Editing a minibinder against a SWIM-type domain protein

The starting design is a 63-residue minibinder that lays two helices across its target, a SWIM-type domain-containing protein from the Asgard group.

Target sequence: MTENKSNKSDMLTSKSYETFPKIIDYIKKGSKLSIKEIEQLEALFGDRVKKALELVGANRVKKYIFNPSGIIRWVVNGHRNDYLILEHSFCSCKDFLFHALMKKSIPSCYHLLAREIAGRTEKYDTIQIDDADYQTFMEELL

Starting binder: QKKKLELLFSSFFQVLIKFLKYLKEYKEENGEDNDEEIDEAIEEIVMRLYKIMVKEYKKHKEQ

In silico complex, binder last:
Amino acid sequence: MTENKSNKSDMLTSKSYETFPKIIDYIKKGSKLSIKEIEQLEALFGDRVKKALELVGANRVKKYIFNPSGIIRWVVNGHRNDYLILEHSFCSCKDFLFHALMKKSIPSCYHLLAREIAGRTEKYDTIQIDDADYQTFMEELL
Amino acid sequence: QKKKLELLFSSFFQVLIKFLKYLKEYKEENGEDNDEEIDEAIEEIVMRLYKIMVKEYKKHKEQ
């Protein structure tokens, strides 16, 4: 029996930023999300969870590995644009800037959520690319 | 080592410029004074990107 530790008032505070990584860490690596895990994410993100799952299921999360530097860049293929994810904490999209960083009404955008789900469930493509192409890659994303 | 720093630093600058463009559009579209909010956003963007760059540099230095 699992105690429900989150509620609406906790999600409107800084606590939701702490709870999100914990939910991701509890997902069994390489497995699909359980109904319970989806419900926990929906308590934090609402309808954004469906959007994130659609991106993962449509194979829109990509891991780029640059050689020989070893730099890793995660990208989420959106409908009109592709979005750069940096580490576990930053997305290049407007929703991240205005709603996660400025207004702080959500813990992250659904692109970053998709990257976290994809990474944990191991549902992403890996693409190898030469360091010489790094500048063009970043220019096309940004 | 210097080449890797140049790639990471370039990424920092490019992302910062993209967000500054978003903030410029936001200011132009809103008719209200929000300079303090924008200044605070810029500070947070810079700090987050700086922390990410340092973390990535340390990770790759160990390889």

In the middle of the interface, binder V15, F19 and L49 meet target F90. At one end, binder Y22, L23 and Y26 cover a patch around target L97 and F98; at the other, binder L7 and L8 rest on target I71. All structures and binding outcomes here come from computation, not measurement.

Each mutant is made from the best design so far, called the parent, and compared with it. Edits are always in the binder, and residues numbered above 63 belong to the target.

1. What does L23G+E37R+I52Y do? Predicted affinity decreases. Glycine gives up the leucine's contacts with target L97 and M102, and may also destabilize the helix. R37 still meets M102, while Y52 trades contact with F90 for a hydrogen bond to R73. Lost hydrophobic packing is a plausible cause.

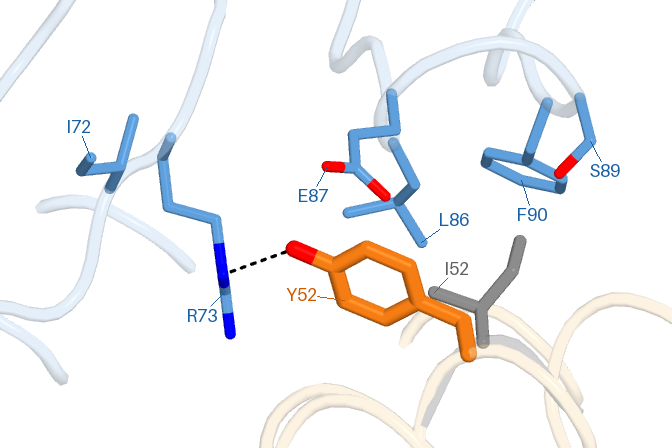
I52Y near target R73, L86, E87 and F90, with the old side chain gray, the new one orange and target residues blue. Each close-up shows one of several predicted models, with close polar atoms joined by dashes; the discussion ignores those that don't recur across predictions.

2. How does L7I+L8I+Q63L fare? The predicted effect is neutral, so the parent stays. Both isoleucines keep the leucines' partners, including target I71, which suggests some tolerance for side-chain shape. Position 63 hardly engages the target before or after.

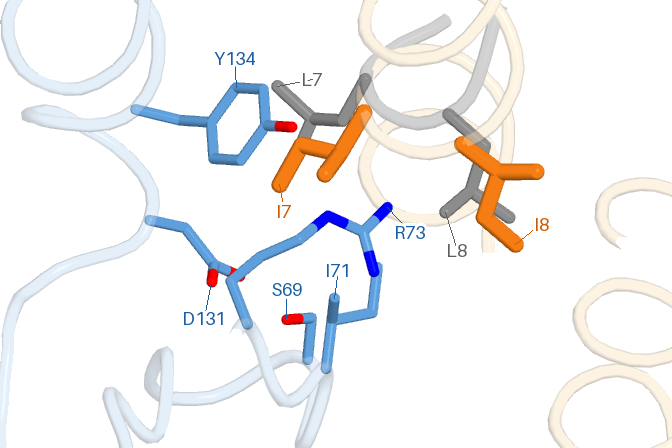
L7I and L8I beside target I71, D131 and Y134.

3. What follows from K4I+E56S+Q63N? Predicted affinity is about the same, and the edits are not kept. Position 4 loses its hydrogen bond to the target S69 backbone, and N63 makes no lasting contact. S56 gives up a salt bridge to R73 but replaces a like-charge approach to E87 with a hydrogen bond, so these changes may cancel.

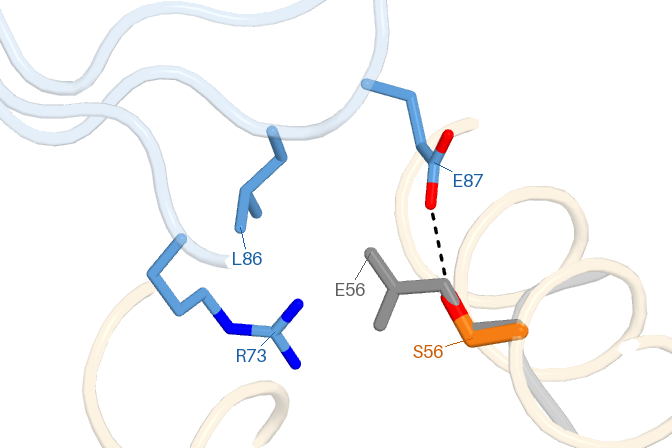
E56S with target R73, L86 and E87.

4. Does L8K+Y22W+E44D change anything? The modelled interaction holds roughly level, leaving the parent in place. W22 keeps the tyrosine's packing against target K94, L97 and F98 and reaches C93, so another large ring appears acceptable. K8 still touches I71, while the shorter D44 loses the salt bridge to K104.

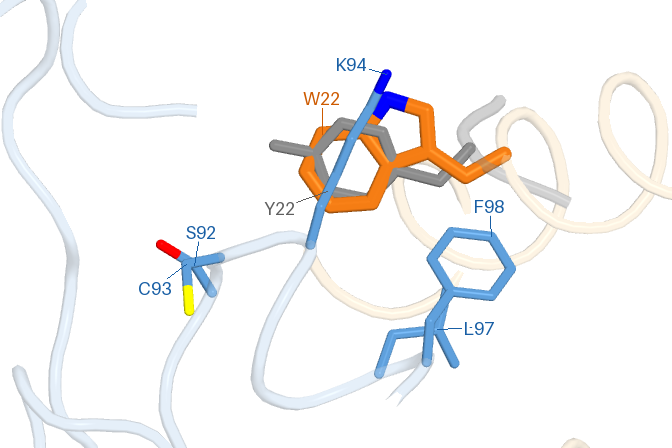
Y22W with target C93, K94, L97 and F98.

5. What happens with S11G+L23R+A41S? Predicted affinity decreases sharply. G11 cannot make the serine's hydrogen bond to target Y134, and R23 only grazes the hydrophobic patch where leucine sat. S41 retains contact with M102. Either loss could matter, as could placing glycine in a helix.

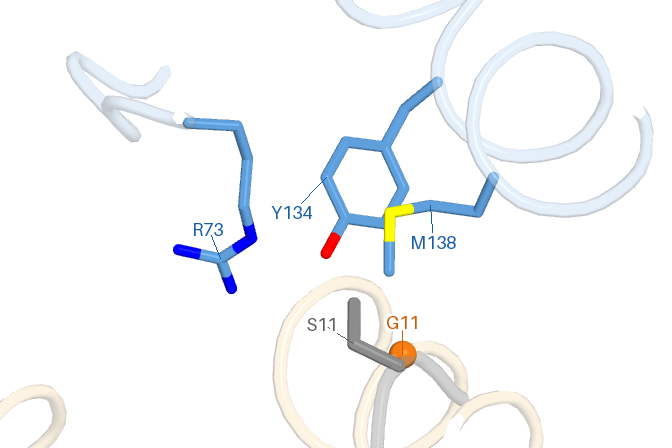
S11G near target Y134 and M138.

6. How does F19V+Y22R+Y26Q compare? The modelled interaction gets weaker. Where F19 spanned target F90, S92, F96 and L97, valine reaches only F90. R22 keeps the hydrogen bond to the S92 backbone but leaves K94 and F98, while Q26 still meets F98. Removing three rings probably leaves this largely nonpolar surface poorly covered.

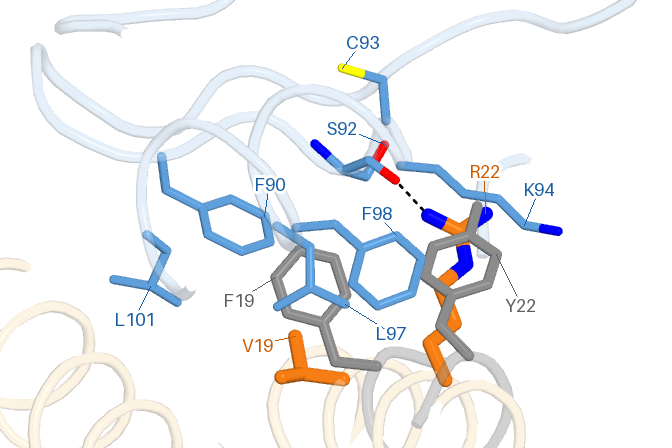
F19V and Y22R near target F90, S92, L97 and F98.

7. What does K4M+S11T+K55R bring? Predicted affinity increases, and this mutant becomes the parent. M4 exchanges a hydrogen bond to target S69 for packing against I71. T11 preserves the bond to Y134 and, with its extra methyl group, also touches M138. R55 forms a salt bridge with E87. Any of the three could contribute.

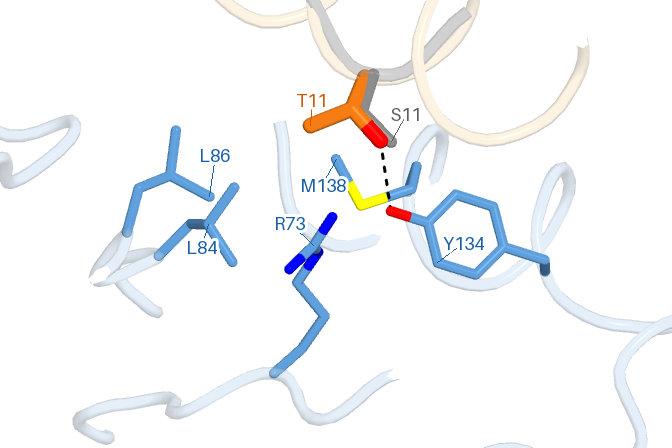
S11T with target L84, Y134 and M138.

8. Where does L7A+S10K+V15Y lead? The predicted effect is negative, despite new contacts. Y15 reaches beyond target F90 to hydrogen-bond with the backbone of L84, C91 and S92, and K10 pairs with E139. A7 loses I71, which may be costly, but the contacts do not clearly explain the result.

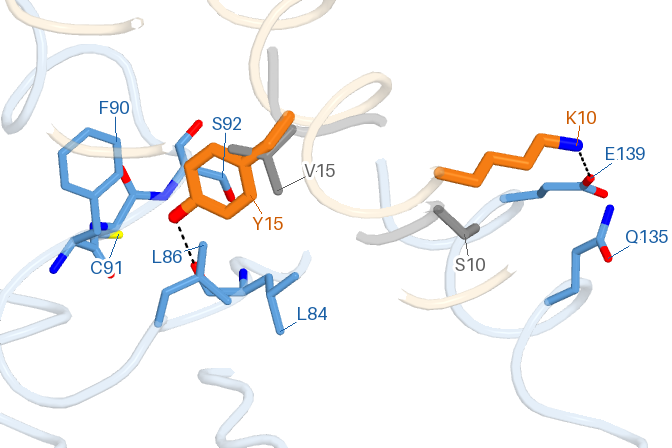
V15Y and S10K with target L84, F90, S92 and E139.

9. What about S10K+V15Y+Y22L? The modelled interaction gets much weaker. Y15 again makes broad contact around target F90, and K10 hydrogen-bonds to Q135. L22 retains K94 and L97 but misses F98. Losing the ring at 22 may matter, though one missing contact hardly explains so large a drop.

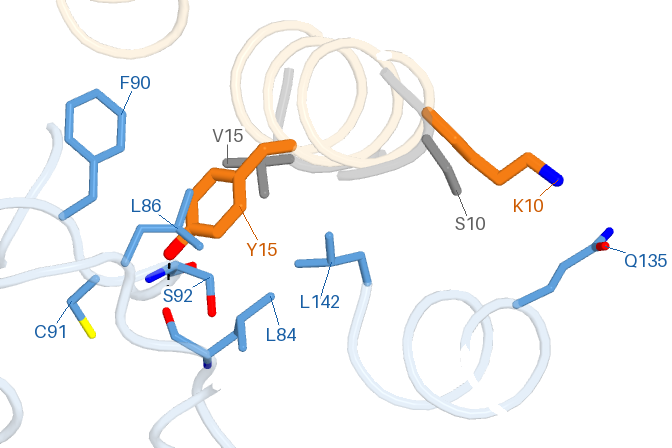
V15Y and S10K with target L84, F90, Q135 and L142.

10. How does V15I+F19Y+E56I turn out? The predicted effect is strongly negative. I15 adds contacts with target L84 and L142, but Y19 loses F96 while hydrogen-bonding to the C91 backbone. I56 removes the salt bridge to R73, and binder R55 loses its bridge to E87. Both the added hydroxyl and the lost charge pairs are possible causes.

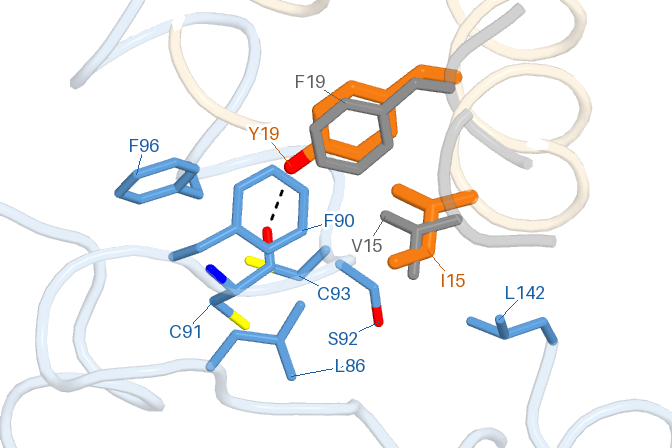
F19Y and V15I near target F90, C91, F96 and L142.

11. What comes of S10K+Y22L+E37L? Predicted affinity decreases. K10 only brushes target Q135, and L37 keeps contact with M102. L22 again falls short of F98, and binder E25 loses its salt bridge to K94. This strengthens the case for a ring at 22 without isolating it.

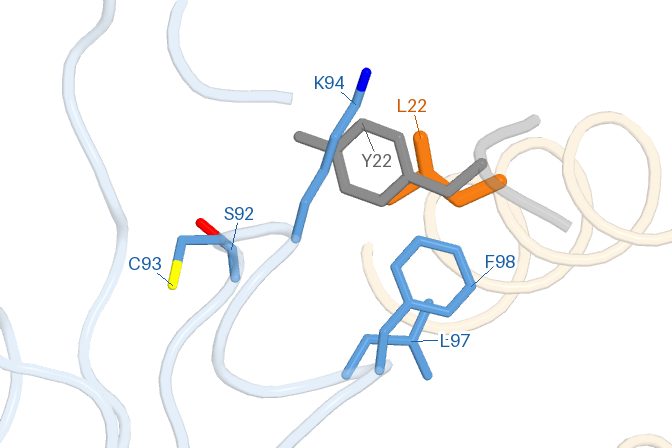
Y22L beside target K94, L97 and F98.

12. What is the effect of T11N+K18R+Y22K? The modelled interaction gets weaker. N11 preserves the threonine's contacts, while R18 leaves target S92 and L142 to hydrogen-bond with the L141 backbone. K22 misses F98, as arginine and leucine did, suggesting that a flexible chain substitutes poorly for a broad ring.

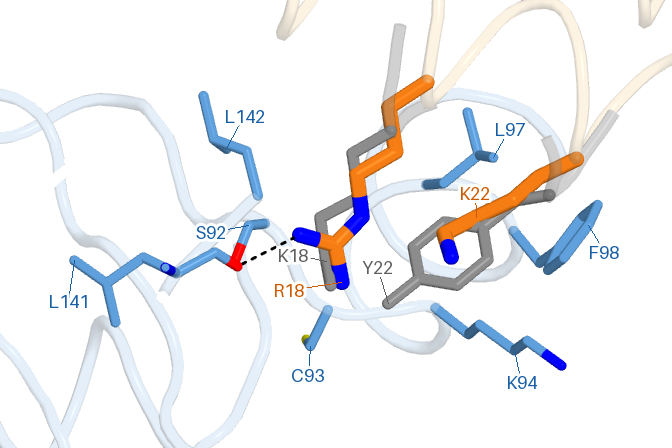
Y22K and K18R with target K94, F98, L141 and L142.

13. How does V15Y+K59T+H60V fare? The modelled interaction gets stronger, making this the new parent. Where valine touched only target F90, Y15 also meets L84, S92 and L142. V60 settles against I71, binder M4 gains contacts, and T59 only skims the surface. V15Y also appeared in mutants 8 and 9, so its value seems to depend on the accompanying edits, or the gain comes from positions 59 and 60.

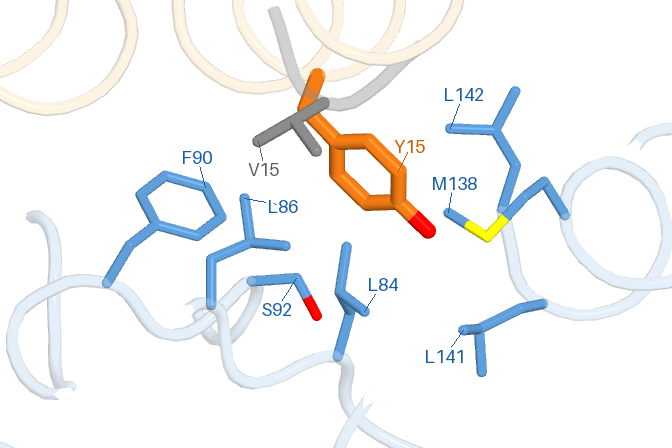
V15Y among target L84, F90, S92 and L142.

14. What happens with F19M+E37L+I38A? The predicted effect is negative. M19 keeps target S92 and L97 but loses F90 and F96, consistent with a preference for ring-against-ring packing. L37 cannot form the salt bridge that E37 makes with K103 in this parent. Position 38 remains marginal to the interface.

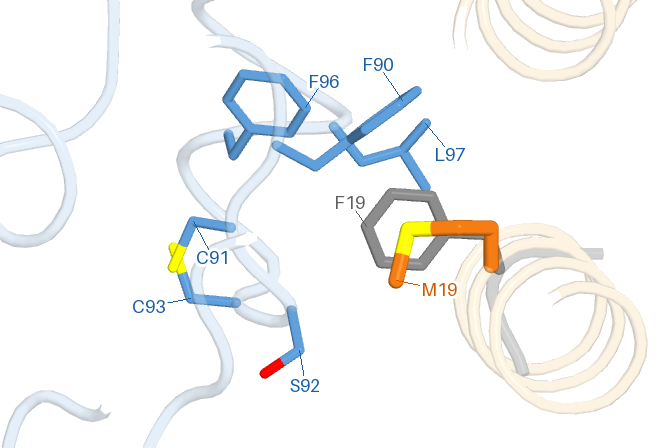
F19M with target F90, S92, F96 and L97.

15. What does L7S+Y15R+Y26F do? Predicted affinity decreases. S7 lets go of target Y134 and Q135, and R15 leaves L84 and F90 for M138 and E139. Lacking a hydroxyl, F26 loses the hydrogen bond to K103. Binder T11 also loses its bond to Y134, suggesting that the first helix sits differently.

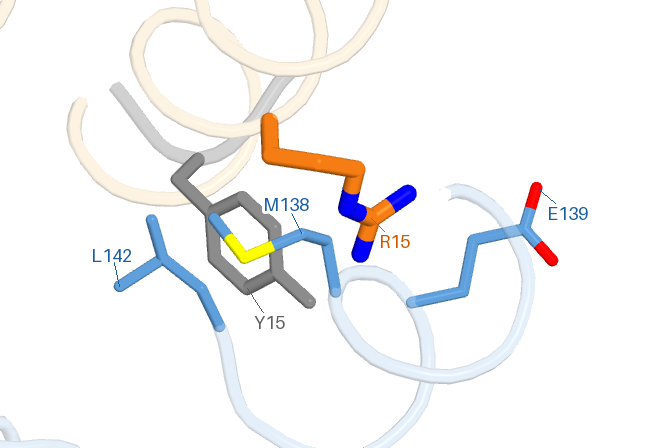
Y15R near target M138, E139 and L142, with the old binder laid onto the new pose.

16. And K3H+F19Y+L49Y? The modelled interaction gets weaker. Position 3 stays off the target, and Y49 adds target L86 to its contact with F90. Y19 hydrogen-bonds to the backbone of C91 and C93 but again loses F96, and binder I45 loses L97. The new bonds apparently do not repay the disturbed packing.

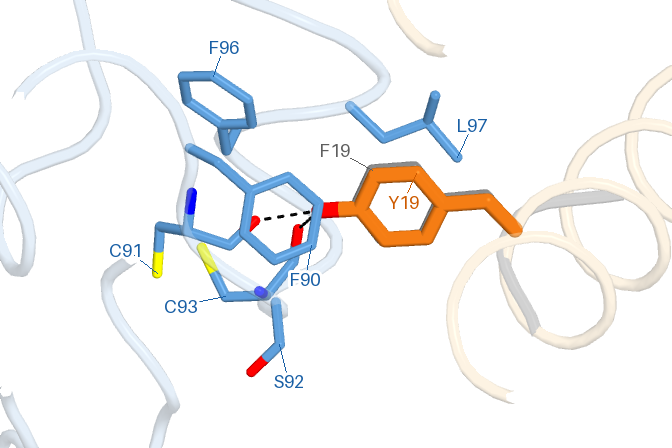
F19Y with target F90, C91, C93 and F96.

17. How does L7N+L23Y+R48Y compare? Predicted affinity decreases steeply. N7 keeps the leucine's partners, but nearby binder T11 loses its hydrogen bond to target Y134. Y23 touches M102 instead of L97. Y48 retains the bond to the S89 backbone while exchanging F96 and L101 for F90. The cost may be spread over all three sites.

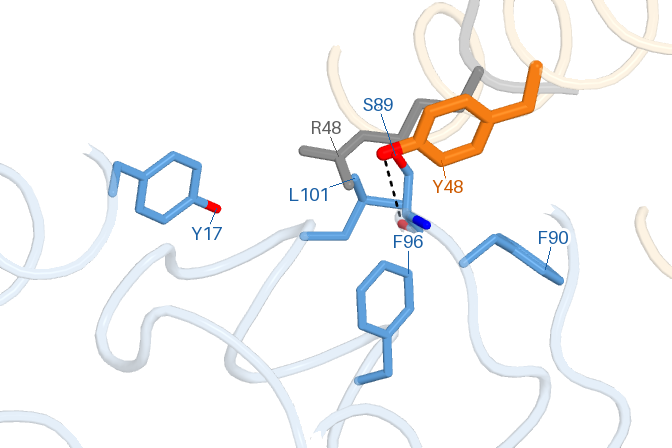
R48Y with target S89, F90, F96 and L101.

The best design overall is mutant 13, which carries K4M+S11T+V15Y+K55R+K59T+H60V. Its modelled interaction is far stronger than that of the starting design, and its interface is predicted with confidence.

Final binder: QKKMLELLFSTFFQYLIKFLKYLKEYKEENGEDNDEEIDEAIEEIVMRLYKIMVREYKTVKEQ

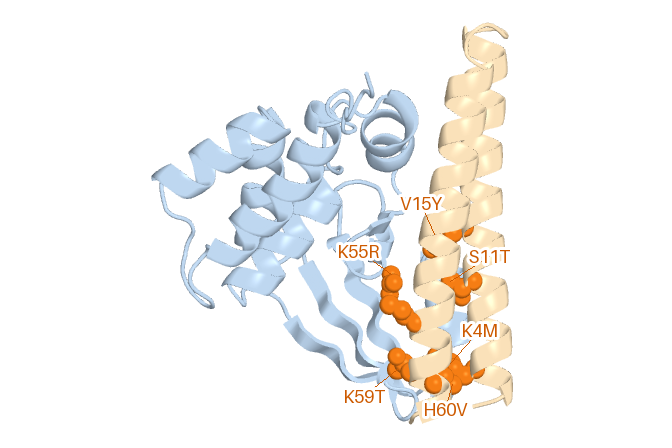
The final complex, with the target pale blue, the binder pale orange and side chains that differ from the start as orange spheres.

Because every mutant combines edits, the preferences of single positions are inferences. The predictions favor an aromatic, hydrophobic center: phenylalanine at binder position 19 against target F90 and F96, tyrosine or tryptophan at 22 reaching F98, and leucine at 23 on L97. In the best design, tyrosines at 15 and 26 extend this surface.

Around that center, they favor a small hydrogen-bonding residue such as threonine at 11 facing target Y134, and nonpolar side chains at 4, 7 and 60 near I71 and Y134. Binder R48 reaches the target S89 backbone, while E37, R55 and E56 pair with target K103, E87 and R73, respectively, although serine at 56 appears tolerated.

The predictions disfavor designs with glycine in the first helix, nonaromatic residues at 22, or valine, methionine or tyrosine at 19. Every mutant with lysine at 10 also has lower predicted affinity. Extra hydrogen bonds do not appear to be worth the loss of packing on target F96, L97 and F98.